# Fitting an antibody Fv to a WGR domain

The site on this WGR domain-containing protein from Motiliproteus posed a problem of charge and flexibility. It was crowded with arginine and lysine, whose mobile side chains are well solvated, so a binder had to compensate for the water it displaced. All structures and binding outcomes described here were computed, not measured.

Target: MLYRWRKNQQYFVAHLSQDLFGDWILTRSWGDSEKERSQCRHEVMPSHADALKRLAELRRRQQRKGFIEVNPLCG

Starting Fv: VH: QVQLQESGPGLVKPSETLSLTCTVSGSSFSNDDWHWVRQPPGKGLEGLGVIYYDGRTYYNSALMSRVTISKDNSKSQVSLKMSSLTAADTAVYYCARDTPAQGMSVWGQGTTVTVSS VL: DIQMTQSPSSLSASLGDRVTISCSASQGISYALNWYQQKPDGTVKLLIYYYSLLASGVPSRFSGSGSGTDYTLTISSLQPEDIATYYCQQDYGYVPTFGGGTKLEIK

Folding the sequences together gives this model.
């Protein structure tokens, strides 16, 4: 599952995936598209259900911070 | 590697205006949100307000008439102004970095402000 | 503003004890709760974000739980370096607010 947000030149990405050991990994990446430096963090989630709750919280938090969720198919 | 350093006067008189500055190094300052938090002697942490990357500000409702937070991206500085000081405003004042991913993950050392005649 | 109520205000425990600290919000905060540790020298660090996720470098003896308005910080086996004051903080509203703190001492 992949979610993308933008706020002017800033971006935030959340990617939920399952690794080779079956662990649920939430990867968050954020930065400014006009700057070359970005931040990336990986979280091992306790379960798929907890990962989905975390994603719902991230979507609310990013909206509060002024980020707009973007469709990955929009060009 | 991100470092925050608060600075300002240590002693201020009642009714005057407090001005504090937080200087930030080692980060992309303009992309983050910045908090001011204080702690009166022997008491808990009290959030004063936050300035978002785009300049939007939100303040503690009990203090919002007296508090102004601003920033200068070119100097990597966040400022706090608080008017109409009383002895109750004596505290250690901290700035803190808020990132899109976590809470207040980096804090300054704090600066002590005493309000006394 | 969302009011955070923390209990107990102080706690004395022995090394190796399991310690539990409670935090209650005046409204639902949808798991948007952080925990901070303030050492006696005044240094503050983030322990837990999003109610249960450990910040970088935080020992696994720290854990968080809860839902709705009620949240808990647990230290599974108290160590000497855990002498500190612990604060919960809601990250749900535009203005973050803190609990009153819990001072933890080793007897």
């Amino acid at each position: 599952m992949l979610y993308r947000w933008r706020k002017n030149q800033q971006y935030f990405v959340a990617h939920l995936s399952q690794d080779l050991f079956g662990d649920w990994i939430l990867t968050r990446s954020w930065g400014d598209s006009e700057k070359e430096r970005s931040q990336c963090r990986h979280e091992v989630m306790p379960s798929h259900a907890d990962a989905l709750k975390r994603l719902a919280e991230l979507r609310r938090r990013q909206q509060r911070k002024g980020f707009i969720e973007v469709n990955p198919l929009c060009g | 590697q991100v470092q925050l350093q608060e600075s300002g006067p240590g002693l201020v008189k009642p009714s005057e205006t407090l001005s504090l500055t937080c200087t930030v190094s080692g980060s992309s300052f303009s992309n983050d949100d910045w908090h001011w938090v204080r702690q009166p002697p022997g008491k808990g942490l009290e959030g004063l307000g936050v300035i978002y990357y785009d300049g939007r500000t939100y303040y503690n409702s009990a203090l919002m008439s007296r508090v102004t937070i601003s920033k200068d991206n070119s100097k990597s500085q966040v400022s706090l102004k608080m008017s109409s000081l009383t002895a109750a405003d004596t505290a250690v004042y901290y700035c803190a970095r808020d990132t899109p991913a976590q809470g207040m993950s980096v804090w300054g050392q704090g600066t002590t402000v005493t309000v006394s005649s | 503003d969302i009011q955070m109520t923390q209990s107990p205000s102080s706690l004395s425990a022995s090394l190796g004890d399991r310690v539990t600290i409670s935090c209650s919000a005046s409204q639902g905060i949808s798991y948007a709760l952080n925990w901070y540790q303030q050492k006696p020298d005044g240094t503050v660090k983030l322990l837990i974000y999003y109610y249960s996720l450990l910040a970088s470098g935080v020992p696994s003896r720290f854990s968080g739980s809860g839902s709705g308005t009620d949240y808990t910080l647990t230290i599974s086996s108290l160590q000497p370096e855990d002498i500190a004051t612990y604060y919960c903080q809601q990250d749900y509203g535009y203005v973050p607010t803190f609990g009153g703190g819990t001072k933890l001492e080793i007897k």

Numbering is sequential along each chain. Binder residues are marked VH or VL, and unmarked residues belong to the target.

## Trial 1

VH p.Arg56Asp was predicted to be damaging, so the starting design remained the running best. This CDR-H2 arginine had only grazed Arg64, Lys65 and Gly66. An acid might have seemed suited to those neighbours, but the variant could not be placed reliably, leaving the loss unexplained.

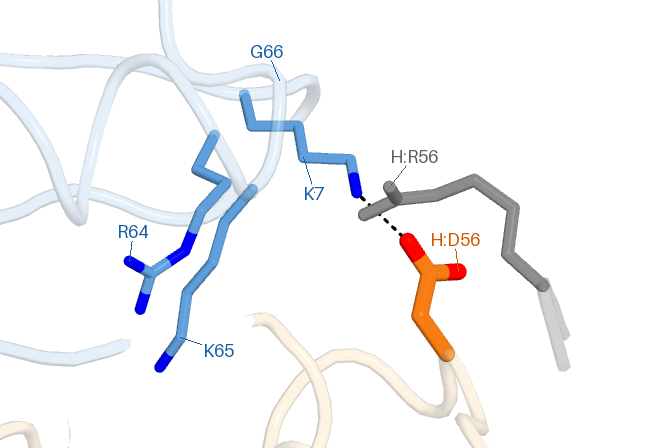
VH p.Arg56Asp, with the old side chain in gray, the new in orange, and target Lys7, Arg64, Lys65 and Gly66 in blue. Here and below, any dashes link polar atoms that lie close in one sampled model; the text counts only contacts that most of the models share.

## Trial 2

VH p.Tyr52Pro gave a poorer predicted binder and was dropped. The CDR-H2 tyrosine had hydrogen-bonded to Arg64 and lain against Lys65. Proline lacks the aromatic ring and hydroxyl, and it constrains the backbone. Either could have mattered, but no dependable pose emerged.

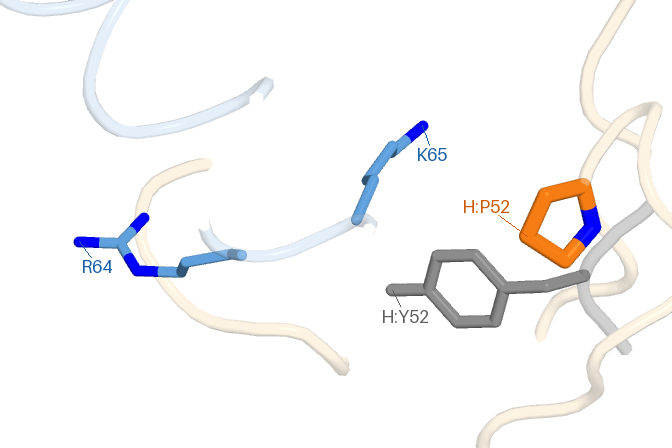
VH p.Tyr52Pro beside target Arg64 and Lys65.

## Trial 3

VL p.Leu53Lys + VL p.Tyr92Gln was predicted to be damaging and was set aside. The CDR-L2 leucine had rested against Glu43, while the CDR-L3 tyrosine had just brushed Arg64. With the variant's placement uncertain, neither edit could be singled out.

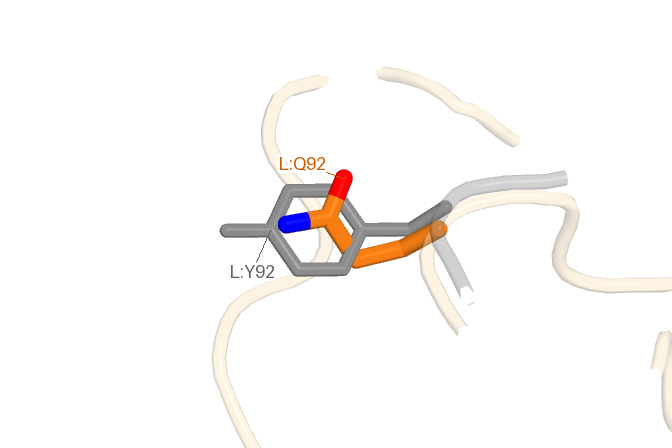
VL p.Tyr92Gln laid onto the earlier design's pose, with no target residue near enough to draw.

## Trial 4

VH p.Gly103Tyr produced a far better predicted binder, which became the running best. The CDR-H3 glycine had scarcely reached Arg61, whereas tyrosine packed against it and hydrogen-bonded to Arg54. The gain plausibly came from engaging both helical arginines, since tyrosine offers a broad face and a polar tip.

Nearby, VH Pro100 gained packing against Gln62 and Lys65. The apparent costs were that VH Tyr52 lost its hydrogen bond to Arg64 and VL Asp91 came close to the like-charged Glu57.

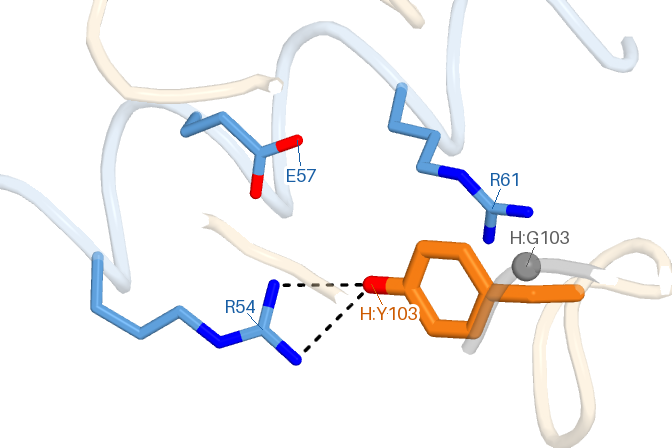
VH p.Gly103Tyr with target Arg54, Glu57 and Arg61.

## Trial 5

VH p.Tyr103Asn was predicted to be damaging, and the tyrosine stayed. Asparagine hydrogen-bonded to Arg61 but gave up both the packing there and the bond to Arg54. VL Leu53 also lost contact with Met45. A short polar group apparently could not replace the ring's surface and reach.

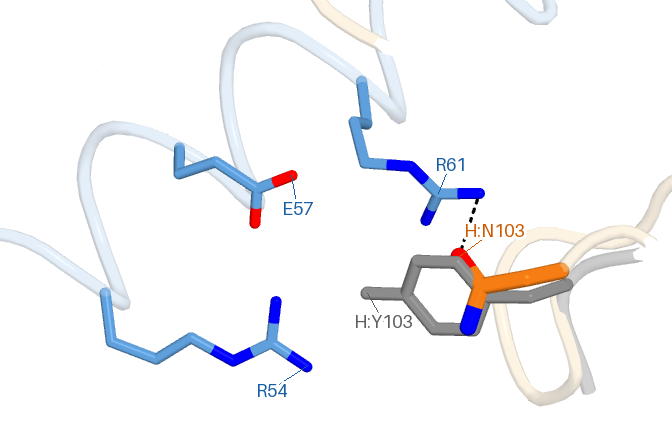
VH p.Tyr103Asn with target Arg54, Glu57 and Arg61.

## Trial 6

VH p.Tyr52Trp + VL p.Gly93Leu made a poorer predicted binder and was not kept. Tryptophan retained the tyrosine's packing against Arg64 but not Lys65. In CDR-L3, leucine only skimmed Arg64, to which the glycine backbone had hydrogen-bonded. VH Arg56 also lost its bond to the Arg64 backbone. Added bulk may have disturbed the fit around that arginine, through either edit.

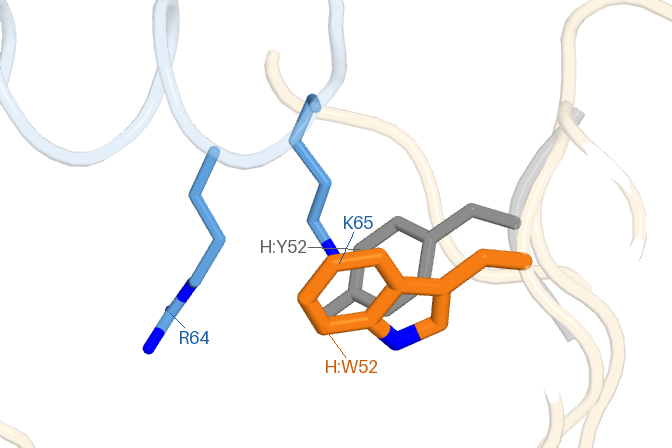
VH p.Tyr52Trp beside target Arg64 and Lys65.

## Trial 7

VH p.Gln102Asp + VL p.Ser52Arg was predicted to be advantageous, and both edits entered the running best. Neither original residue had held a steady contact. The CDR-H3 aspartate now formed a salt bridge with Arg41 on a target strand, while the CDR-L2 arginine hydrogen-bonded to the Val44 backbone and lay against Pro46. The wider footprint probably helped, although each edit's share was unresolved.

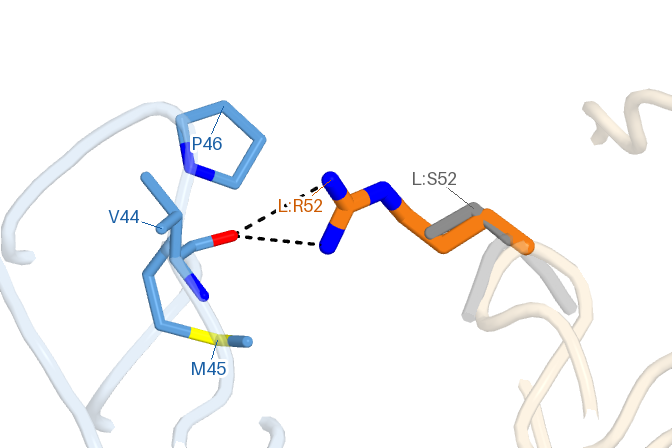
VL p.Ser52Arg with target Val44, Met45 and Pro46.

## Trial 8

VH p.Tyr103Trp + VL p.Tyr50Ile yielded a far poorer predicted binder and was discarded. Both tyrosines had engaged Arg54, with VL Tyr50 bonding to its backbone and packing against it and Glu57. Replacing them together may have undermined the hold on this helix, but there was no trustworthy pose to inspect.

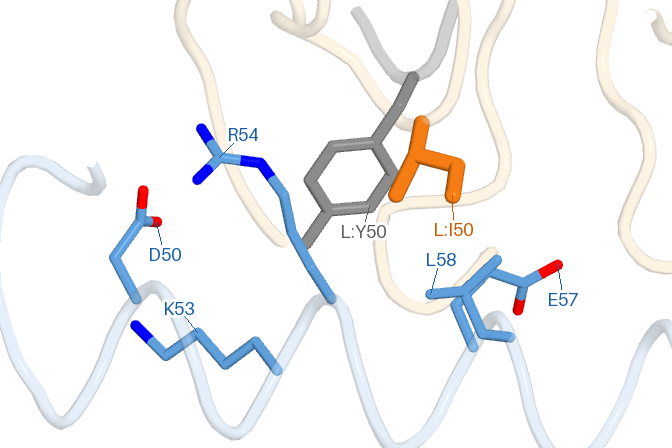
VL p.Tyr50Ile with target Asp50, Lys53, Arg54, Glu57 and Leu58.

## Trial 9

VH p.Arg56Pro + VL p.Leu53Ile + VL p.Asp91Tyr was predicted to be severely damaging, leaving the running best unchanged. VL Asp91 had formed salt bridges with Arg61 and Arg64, which tyrosine traded for packing and a hydrogen bond at Glu57. The proline lost the VH Arg56 bond to the Arg64 backbone, while the isoleucine kept Glu43 and added Arg54. Lost charge pairing was a plausible cause, though it was not tested alone.

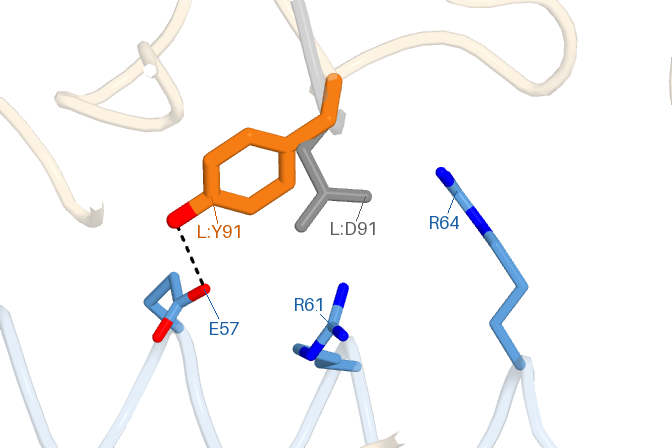
VL p.Asp91Tyr among target Glu57, Arg61 and Arg64.

## Trial 10

VH p.Thr99Asp + VH p.Ala101Gly + VL p.Tyr94Asp gave a better predicted binder and became the running best. VH Asp99 kept the backbone hydrogen bond to Arg61 and added a bond to Trp30. VH Gly101 exchanged the alanine's packing against Trp30 for a backbone bond to Arg28, and VH Pro100 and VH Asp102 now met Trp30 instead. VL Asp94 retained little of the tyrosine's contact with Arg64. CDR-H3 may have settled more comfortably against the strands, but no single edit could be credited.

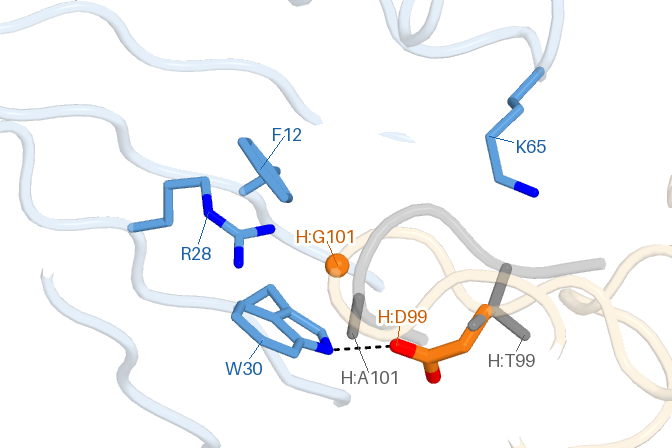
VH p.Thr99Asp + VH p.Ala101Gly with target Phe12, Arg28, Trp30 and Lys65.

## Trial 11

VH p.Tyr103Glu + VL p.Ser30Arg + VL p.Leu53Gly was predicted to be damaging and was not carried forward. Glutamate formed a salt bridge with Arg61 but lost the tyrosine's packing and its bond to Arg54. Glycine removed the leucine's contacts with Glu43 and Met45, and the CDR-L1 arginine merely grazed Glu57. The new charge pair seemingly could not make up for those losses.

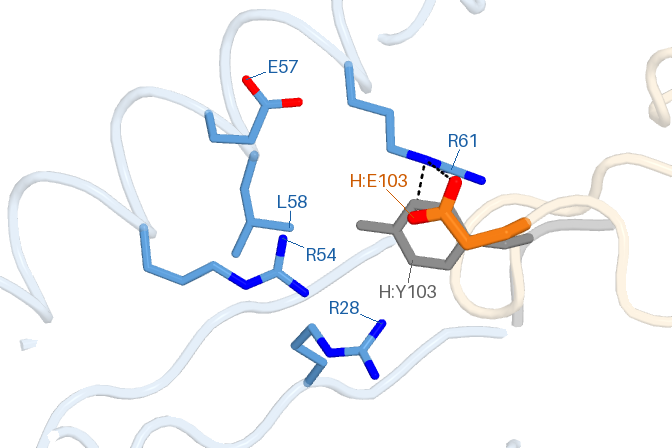
VH p.Tyr103Glu with target Arg28, Arg54, Glu57, Leu58 and Arg61.

## Trial 12

VH p.Gly26Tyr + VH p.Asp102Gln + VL p.Arg52Met was predicted to be tolerated, roughly matching the running best without replacing it. Glutamine stayed against Trp30 and swapped the Arg41 salt bridge for contact with Gln39, including a hydrogen bond. Methionine lost the Val44 bond but packed against Met45 and Pro46. VH position 26 had no steady contact before or after. The new interactions may have offset those lost.

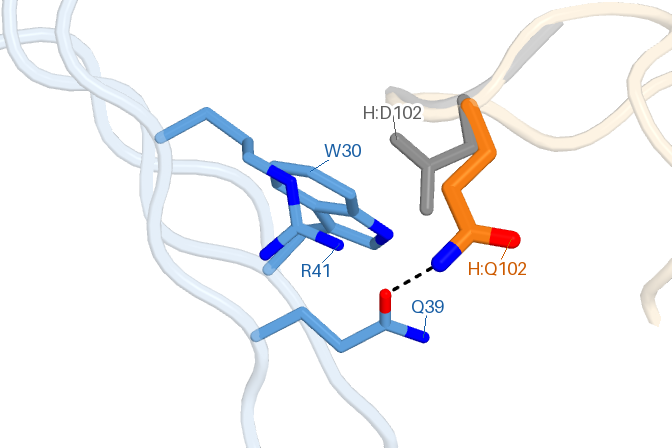
VH p.Asp102Gln beside target Trp30, Gln39 and Arg41.

## Trial 13

VH p.Asp33Ser + VH p.Tyr103His resulted in a much poorer predicted binder and was dropped. Serine removed the CDR-H1 salt bridge to Lys65. Histidine packed against Arg61 and hydrogen-bonded to it, but the Arg54 bond was gone, as were the VH Asp99 bonds to Trp30 and Arg61. Loosening separate points along the helix may explain the size of the loss.

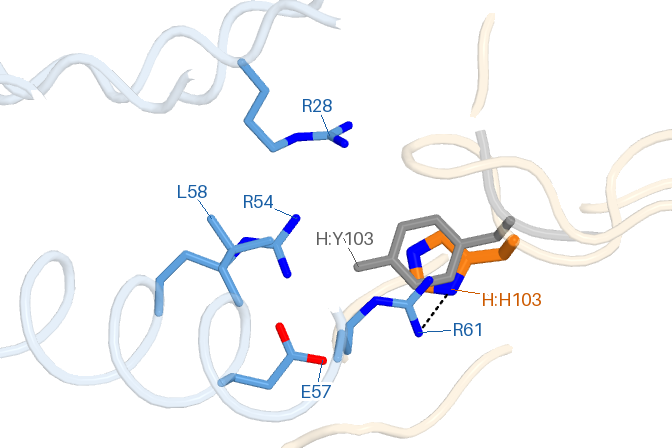
VH p.Tyr103His with target Arg28, Arg54, Glu57, Leu58 and Arg61.

## Trial 14

VH p.Gly26Asp was predicted to be essentially neutral, and the glycine stayed. Neither residue made a steady target contact from this CDR-H1 position, suggesting that extra negative charge achieved little without a partner.

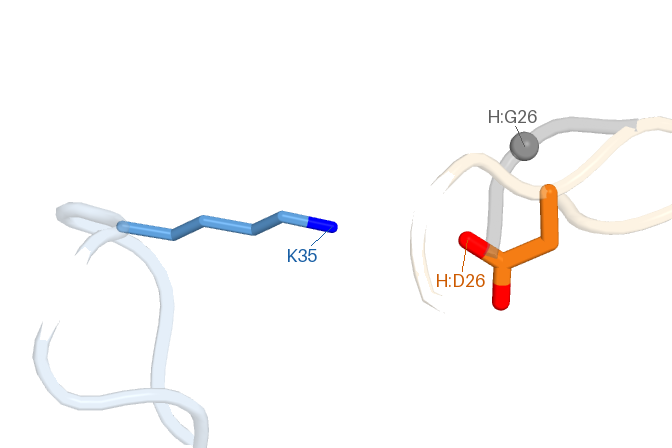
VH p.Gly26Asp with target Lys35.

## Trial 15

VH p.Tyr103Phe + VL p.Tyr50His was predicted to be damaging and was not adopted. Phenylalanine preserved the Arg61 packing but had no hydroxyl for Arg54. Histidine still lay against Arg54 and Glu57, but bonded to Glu57 instead of the Arg54 backbone. Since both rings kept their packing, the lost Arg54 bonds were a likely cause, although VH Pro100 also slipped away from Phe12 and Lys65.

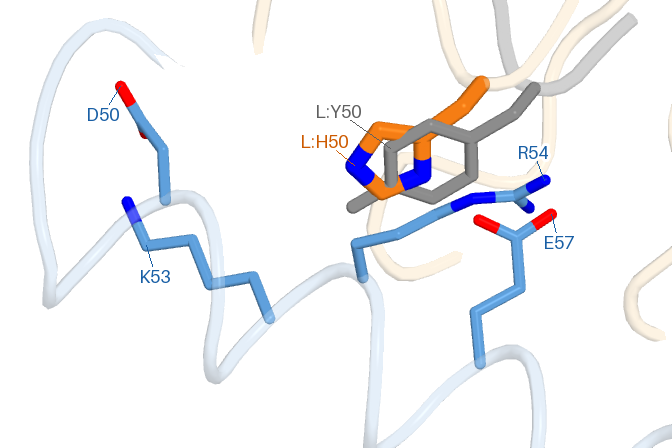
VL p.Tyr50His with target Asp50, Lys53, Arg54 and Glu57.

## The resulting design

The overall best was the design from trial 10, a far better predicted binder than the start, with a confidently modelled interface. It carried VH p.Thr99Asp + VH p.Ala101Gly + VH p.Gln102Asp + VH p.Gly103Tyr + VL p.Ser52Arg + VL p.Tyr94Asp.

Final Fv: VH: QVQLQESGPGLVKPSETLSLTCTVSGSSFSNDDWHWVRQPPGKGLEGLGVIYYDGRTYYNSALMSRVTISKDNSKSQVSLKMSSLTAADTAVYYCARDDPGDYMSVWGQGTTVTVSS VL: DIQMTQSPSSLSASLGDRVTISCSASQGISYALNWYQQKPDGTVKLLIYYYRLLASGVPSRFSGSGSGTDYTLTISSLQPEDIATYYCQQDYGDVPTFGGGTKLEIK

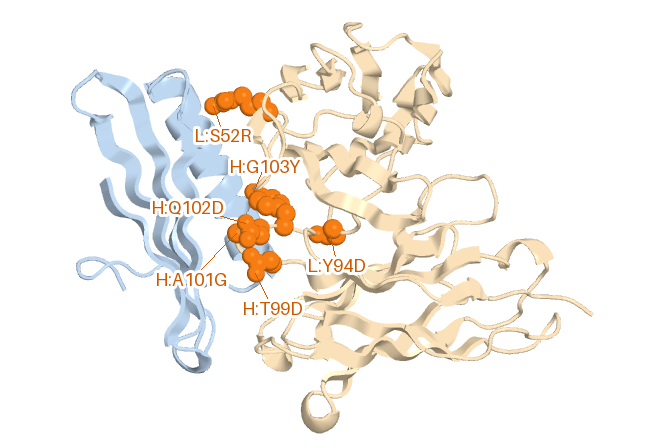
The whole final complex, with the target in pale blue, the binder in pale orange, and side chains that differ from the start as orange spheres.

## What this target wanted

The predictions favored tyrosines and well-placed acids along the helix from Arg54 to Lys65. The clearest case was VH Tyr103, which packed against Arg61 and bonded to Arg54. Combined edits also supported keeping VL Tyr50 against Arg54, VH Asp33 opposite Lys65, and VL Asp91 opposite Arg61. VH Asp98 paired with Arg61 and Lys65, and VH Pro100 packed among Phe12, Trp30 and Phe67, though neither was varied.

Toward the strands, the predictions favored a combination containing VH Asp99 and VH Gly101. VH position 102 and VL position 52 appeared more permissive, accepting aspartate with arginine or glutamine with methionine.

They disfavored every variant that replaced VH Tyr103, VH Tyr52, VH Arg56 or VL Leu53, though the last was never changed alone, and they disfavored added bulk around Arg64. Adding acids indiscriminately brought no predicted benefit: the favored design gave basic side chains specific partners while preserving the aromatic packing and hydrogen bonds around them.